Engineer: The target is an acyl-CoA thioester hydrolase from Methylobacteriaceae.

Target sequence: MSEKRDANTSPLRGEVAPEAREGVSSATSPNVVVPPRPSLPADPPPQGEGGHYPHLSGFMQDGAHILPIRVYYEDTDFSARVYHASYLRFMERGRTELLRAVEVAQSDLHADMDGLAFVVRKMNIDFRGGAVMDDVLTIVTRPKEMRGASMTLAQEVRRGEEVLVAADVMVAAVRGGRAVRIPDELRAALSTP

Starting minibinder: EKKKVEMAEMNENPSLTIDFDDDKVTFTFKKGDKSIEVELDSEELSFEKIIEIVEELVEIFEK

Folding the sequences together gives this model.
């Protein structure tokens, strides 16, 4: 129970001060942590118009979404080792691209996804190994459990067959700042092997 | 060079739990027998601030 002595030598300092924060934070939502792509607020470029790179959004394989990424220096400390927090950024991209891939593949799902956002409610992360500059990683995201308004995604950051990070991420569906049931079509699309 | 080091699997892998409540965010970072729990008001936390906090917690355990 002895928490937060606000000693400036504690792990958290004033560098956390909010700055250009304006927005509609779902302040009553516990969880505006994942930068929302609450819906695709801007339409993606039309298919076939010269900007389509299939691997940019990753792909589905055996019931999981796979997003290849390369480590750059911005992801690493001065010794070229990936910061622990960078894995959270990689996994966020994986969740975003999973939802994008499902929505693109099922055109009648677009209306159900409008205005819908997923916010993180809980993350449990095991850091098993480390990546370095120029590594090519795959972010693997698989639905693990689904409830009415929430679901748990199992995520891994892999280098080849080596699992560097494993996580369970619970997300909740919200629209207009309120929890909503995950649309049935999305639920079905995420449950298909 | 590093293959044997990477195969030295450790029971002390760090773990992080982040729990988002309506008005607070709780971080629990564990490594080996040590752990630290930090609780912050969620109203002013962005994803970028969460990232920064995670790095500060890690740095404490890696000193």
């Amino acid at each position: 129970m002895s928490e937060k002595r606000d000693a400036n030598t504690s792990p958290l300092r004033g560098e956390v001060a909010p700055e250009a924060r304006e927005g509609v934070s779902s302040a009553t939502s516990p969880n505006v942590v994942v930068p929302p792509r609450p819906s695709l607020p801007a339409d993606p470029p039309p298919q076939g118009e010269g900007g389509h790179y299939p691997h940019l959004s990753g792909f589905m394989q055996d019931g999981a979404h796979i997003l290849p990424i390369r480590v750059y220096y911005e992801d690493t400390d001065f010794s070229a080792r990936v910061y622990h927090a960078s894995y959270l950024r990689f996994m966020e991209r994986g969740r975003t691209e999973l939802l994008r891939a499902v929505e693109v593949a099922q055109s009648d799902l677009h209306a159900d996804m409008d205005g819908l956002a997923f916010v993180v409610r809980k993350m449990n992360i095991d850091f098993r190994g480390g990546a370095v500059m120029d590594d090519v990683l795959t972010i693997v995201t698989r639905p693990k459990e689904m409830r009415g308004a929430s679901m748990t995604l199992a995520q891994e950051v892999r280098r080849g067959e080596e699992v560097l990070v494993a996580a369970d991420v619970m997300v909740a569906a919200v629209r207009g700042g309120r929890a909503v049931r995950i649309p049935d079509e999305l639920r079905a699309a995420l449950s298909t092997p | 060079e590093k293959k044997k080091v990477e195969m030295a699997e450790m029971n002390e892998n760090p773990s992080l739990t982040i729990d988002f409540d309506d008005d607070k965010v709780t971080f629990t970072f564990k490594k080996g027998d040590k752990s630290i729990e930090v609780e912050l008001d969620s109203e002013e936390l962005s994803f970028e601030k969460i990232i920064e906090i995670v790095e500060e917690l890690v740095e404490i355990f890696e000193k």

Analyst: All structures and binding effects here are predicted by computation, and none is an experimental finding.

Engineer: What happens with S to T at position 15 and L to A at position 45 of the binder? S15, on the first strand, grazes target I125 and D126, while loop residue L45 has no stable contact.

Analyst: This mutant comes out ahead in the prediction and becomes the incumbent. T15 rests against target D126, and A45 skims target L12 and G14. Threonine suits strands, which may help, but the two mutations cannot be judged separately.

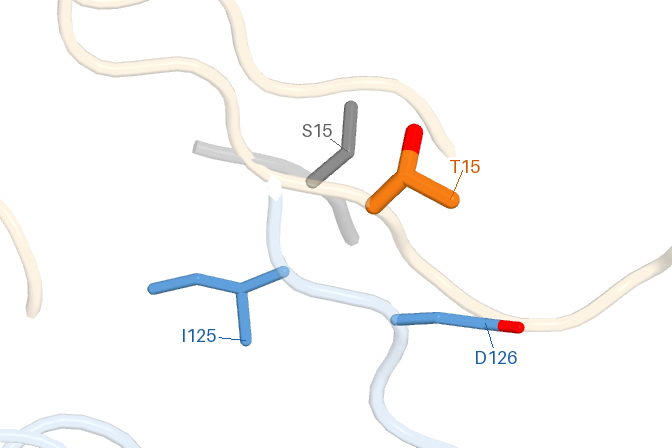
S to T at position 15 beside target I125 and D126, with the old side chain gray, the new one orange and target residues blue. These views use one predicted model apiece and draw its polar contacts as dashes; the description keeps to bonds found in a majority of the models.

Engineer: Take S to T at position 46, F to R at position 47, I to A at position 51 and V to I at position 54. S46 brushes target E15. On the helix, F47 lies against target R89, I51 against A85 and R89, and V54 against A85.

Analyst: Computed binding goes up, so all four join the incumbent. The binder shifts: R47 forms a salt bridge with target E92 and lies on P30, which T46 grazes. A51 only brushes target A85, while I54 reaches H84, A85 and L88. Binder E48 loses its salt bridge to target R89, but F20 gains target N31 and I50 gains P30. The new charge pair and reseated helix plausibly contribute.

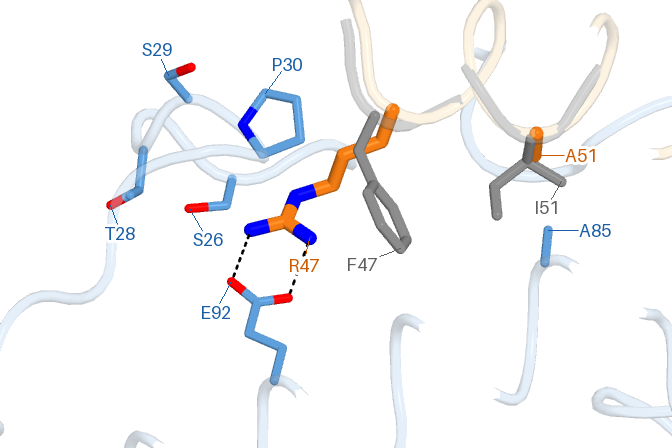
F to R at position 47 and I to A at position 51, old binder overlaid on the new pose, with target P30, A85 and E92.

Engineer: And D to G at position 21 with F to Y at position 29? Neither holds onto the target.

Analyst: Predicted binding is about level, and the incumbent stays. G21 remains unengaged, and Y29 merely grazes target H84 and F127.

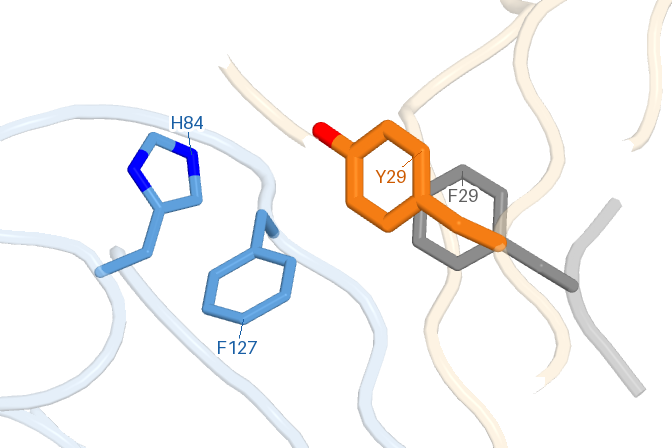
F to Y at position 29, with target H84 and F127.

Engineer: Consider T to G at position 15, L to F at position 16, D to L at position 22 and E to R at position 52. T15 contacts target D126, and L16 lies on I125 and F127, pairing backbones with I125. D22 forms a salt bridge with target R121; E52 is free.

Analyst: This is expected to be a much weaker binder. F16 keeps leucine's contacts, but G15 only skims target I125, the salt bridge disappears, and binder P14 loses its backbone hydrogen bond to target F127. R52 is unengaged. Flexible glycine may loosen the strand, and leucine cannot replace a charge.

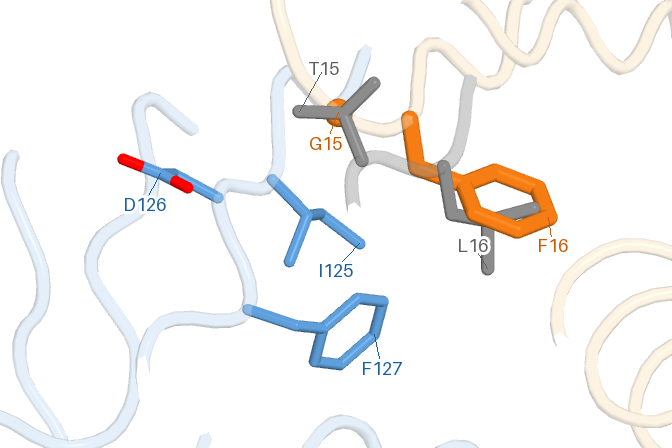
L to F at position 16 and T to G at position 15, with target I125, D126 and F127.

Engineer: What about N to V at position 11 and V to Y at position 38? N11 brushes target D126, and V38 has no steady partner.

Analyst: Computed binding hardly moves, so neither is kept. Neither new residue engages the target, suggesting the N11 contact matters little.

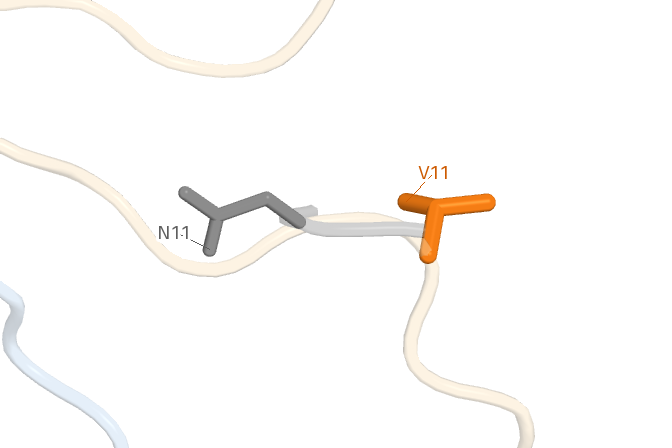
N to V at position 11, old binder overlaid on the new pose, with no target residue close enough to draw.

Engineer: Suppose we combine L to F at position 16, F to V at position 20, D to Q at position 22 and V to N at position 58. L16 and D22 sit as before. F20 touches target N31, V120, R121 and M123, and V58 touches H84.

Analyst: The mutant comes out far behind in the prediction. V20 keeps its backbone bond to target R121 but contacts only that residue. Q22 makes no salt bridge, F16 loses target F127, and N58 still meets H84. Valine is probably too small to cover the ring's patch, though the other losses could also count.

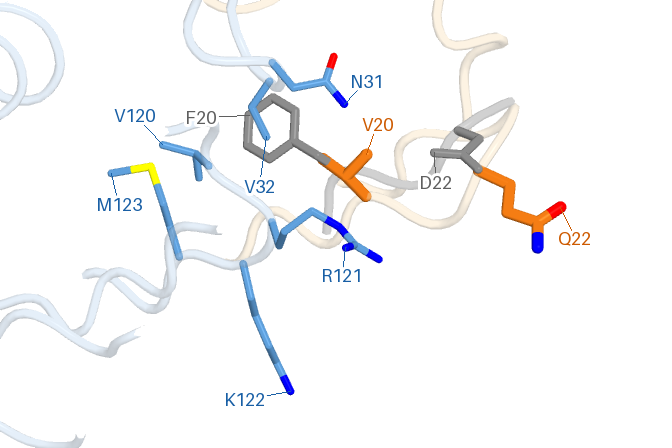
F to V at position 20 and D to Q at position 22, with target N31, V120, R121 and M123.

Engineer: How about N to D at position 13, I to T at position 18, A to I at position 45 and E to S at position 55? N13 rests on target F127 and R128, I18 pairs backbones with M123, and A45 grazes P30. E55 lies on target Y83 and hydrogen-bonds to the backbone of H84 and A85.

Analyst: Together they are predicted to diminish binding greatly. The binder sits differently, and none of the four holds a contact. Serine is likely too short for glutamate's bonds, and threonine makes position 18 more polar, but no single cause is isolated.

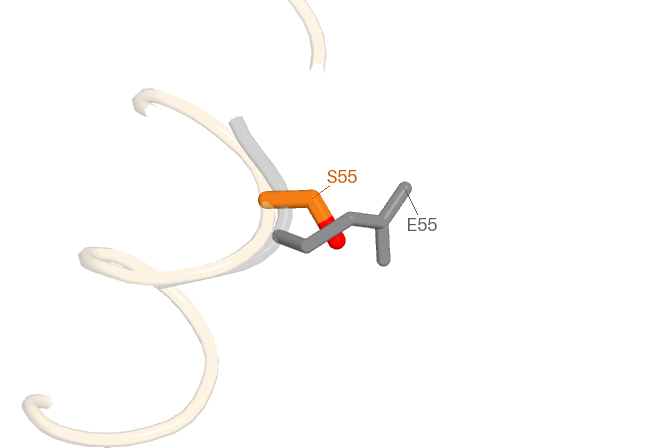
E to S at position 55, old binder overlaid on the new pose, with no target residue close enough to draw.

Engineer: Now L to F at position 16, E to Y at position 48, I to F at position 50 and E to P at position 59? L16 sits on target I125 and F127, and I50 on P30. Both glutamates are free.

Analyst: Computed binding goes down sharply, although F16 adds target L88 and F50 adds N31, V120 and M123. Y48 and P59 are unengaged, and binder R47 loses target P30 and E92. The rings may crowd the interface, and proline may disrupt the helix.

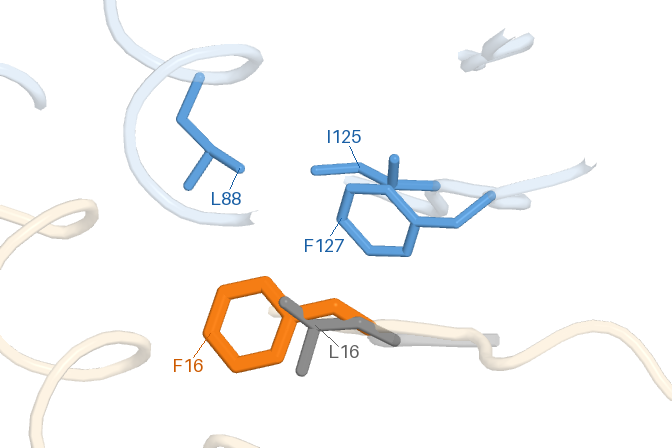
L to F at position 16, with target L88, I125 and F127.

Engineer: Take T to I at position 28, D to L at position 41, R to K at position 47 and E to D at position 59. Only R47 has partners, target P30 and E92.

Analyst: It is expected to bind about as well, and the incumbent stands. K47 loses target P30 but keeps the E92 salt bridge, suggesting either positive side chain serves. The other three stay unengaged.

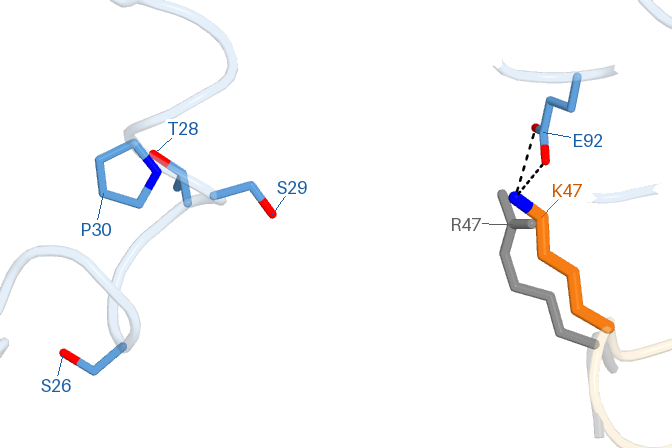
R to K at position 47, with target P30 and E92.

Engineer: What of I to K at position 18, R to K at position 47, E to P at position 55 and E to W at position 59? I18 pairs with target M123, R47 meets P30 and E92, and E55 meets Y83 through A85. E59 is free.

Analyst: This mutant falls far behind in the prediction, with no reliable placement from which to read contacts. K47 is tolerated in the previous mutant, so likelier causes include a charge at hydrophobic position 18 or proline within the helix.

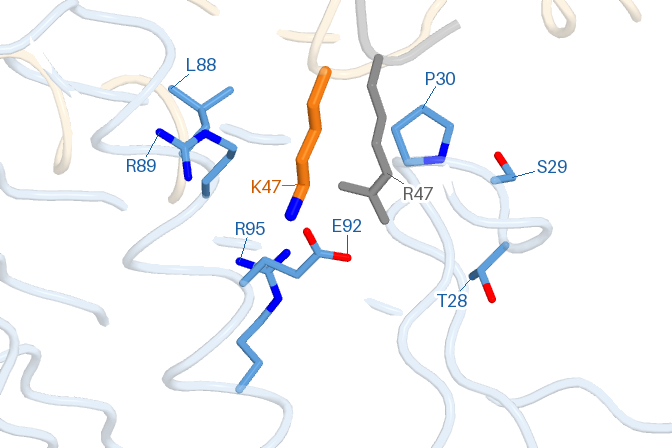
R to K at position 47, mutant overlaid on the incumbent's pose, with target P30, R89 and E92.

Engineer: And N to F at position 11, D to M at position 19, E to L at position 48 and E to K at position 59? N11 grazes target D126, and D19 grazes R121 and K122. The glutamates have no steady partners.

Analyst: A weaker binder is expected. Only M19 engages, against target K122, while binder L16 loses target F127 and R47 loses P30 and E92. Removing three acidic residues may reduce attraction to the target's arginines and lysine here.

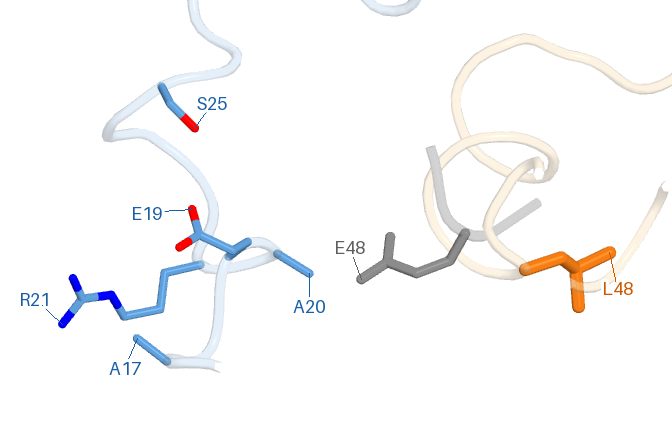
E to L at position 48, with target A17, E19, A20 and R21.

Engineer: Consider D to N at position 19, A to G at position 45, E to N at position 48 and A to V at position 51. D19 skims target R121 and K122, A45 skims P30, and A51 skims A85. E48 is free.

Analyst: Computed binding goes down. N19 contacts target K122, V51 contacts A85 and R89, G45 brushes T28 and P30, and N48 stays free. These contacts don't explain the drop, though negative charge is again lost.

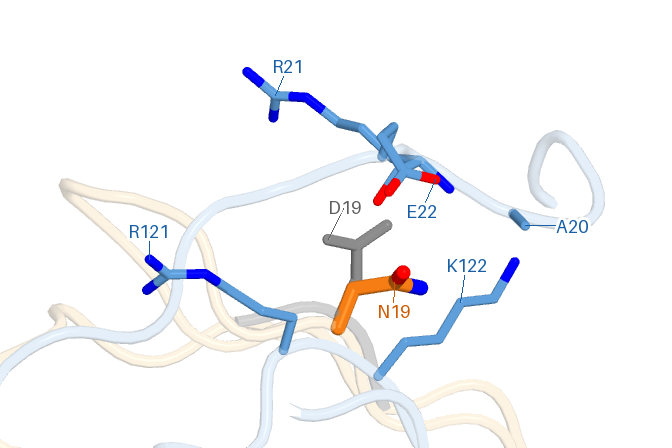
D to N at position 19, old binder overlaid on the new pose, with target R121 and K122.

Engineer: What about K to I at position 3 and I to V at position 54? K3 is unengaged, while I54 touches target H84, A85 and L88.

Analyst: Predicted binding is essentially unchanged, and the incumbent remains. I3 is free, and V54 loses only target L88. That contact seems dispensable, so isoleucine alone probably doesn't explain the earlier gain.

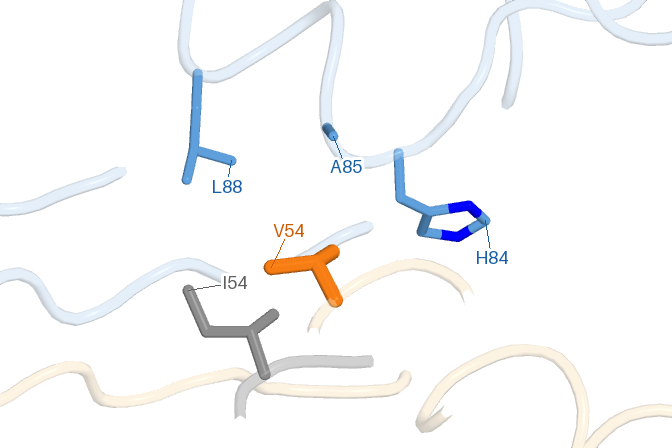
I to V at position 54, with target H84, A85 and L88.

Engineer: Suppose I to F at position 18, R to I at position 47, E to R at position 48 and A to L at position 51. I18 pairs with target M123, R47 meets P30 and E92, and A51 brushes A85. E48 is free.

Analyst: The set is predicted to diminish binding severely. F18 keeps its backbone bond and lies on target V120 and M123, and L51 reaches A85, L88 and R89. But I47 and R48 engage nothing, and binder L16, F20 and I50 each lose a partner. Added bulk may displace the helix, with no salt bridge left to hold it.

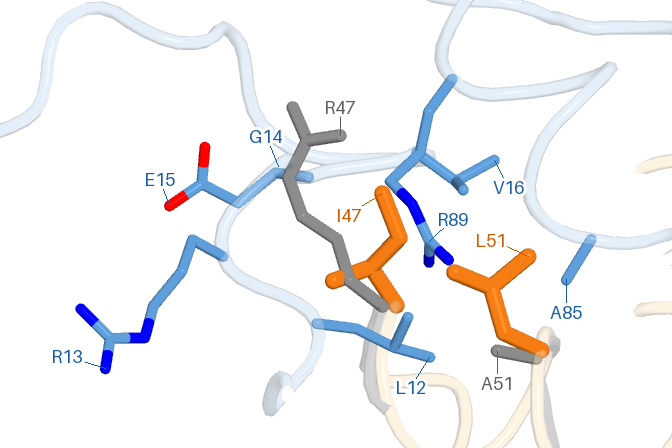
R to I at position 47 and A to L at position 51, old binder overlaid on the new pose, with target G14, E15, A85 and R89.

Engineer: And F to Y at position 29 with E to D at position 52? Neither has a stable contact.

Analyst: The prediction puts it level with the incumbent, which stays. Y29 again skims target H84 and F127, and D52 is free. Both conservative swaps appear tolerated.

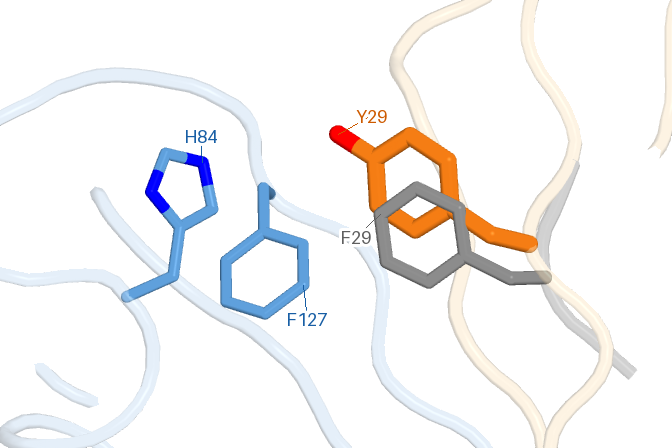
F to Y at position 29, beside target H84 and F127.

Engineer: How about I to F at position 18, A to G at position 45, E to N at position 48 and I to R at position 54? I18 pairs with target M123, A45 grazes P30, and I54 touches H84, A85 and L88. E48 is free.

Analyst: It is expected to be a far weaker binder, and no dependable pose emerges. Long, charged arginine probably suits the largely nonpolar patch poorly, though the other three mutations also appear in mutants that fall behind.

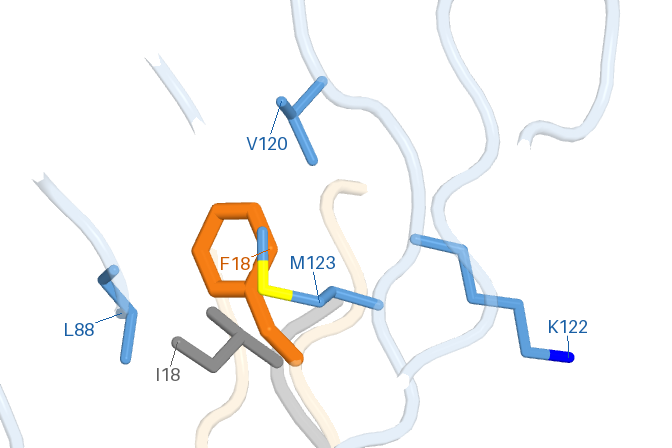
I to F at position 18, with target L88, V120 and M123.

Engineer: What about D to G at position 21 and E to D at position 44? Neither loop residue holds the target.

Analyst: Computed binding stays about the same, so neither is adopted. Both positions remain unengaged, which likely explains their tolerance.

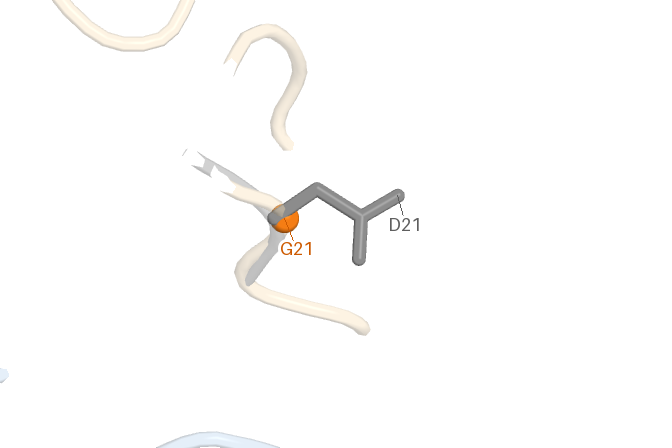
D to G at position 21, with no target residue close enough to draw.

Engineer: Which design is best overall?

Analyst: The incumbent, carrying T15, A45, T46, R47, A51 and I54. It comes out far ahead of the start in the prediction, with a confidently modelled interface.

Final sequence: EKKKVEMAEMNENPTLTIDFDDDKVTFTFKKGDKSIEVELDSEEATREKIAEIIEELVEIFEK

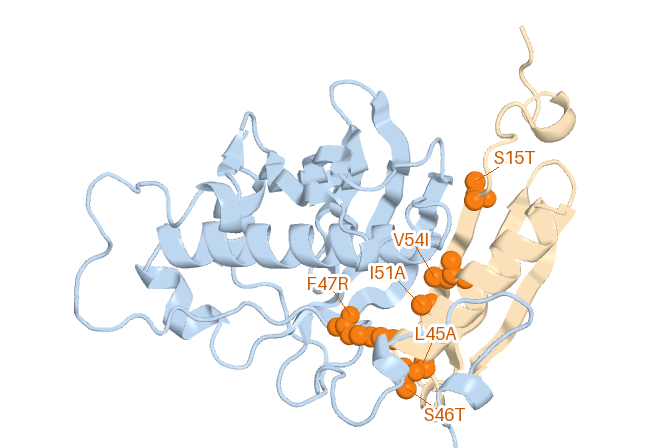
The final complex, with the target pale blue, the binder pale orange and side chains that differ from the start as orange spheres.

Engineer: What does this target want from a binder?

Analyst: The predictions favor a strand pairing with the target's own, through backbone bonds from binder P14, L16, I18 and F20 to target F127, I125, M123 and R121. They favor threonine at 15, medium aliphatic side chains at 16 and 18, an aromatic ring at 20, and acidic D22 facing target R121.

On the helix, they favor arginine or lysine at 47 for target E92, isoleucine at 50 against P30, a small residue at 51, and isoleucine or valine at 54. Binder E55 and V58 complete the contacts around target H84.

They disfavor rings at 16, 18 and 50, polar residues at 18, arginine at 54, helix prolines, and losing the acids at 19, 22, 48 or 55. Those cautions come from combined mutations, so individual blame is uncertain. Extra contacts alone do not ensure stronger predicted binding.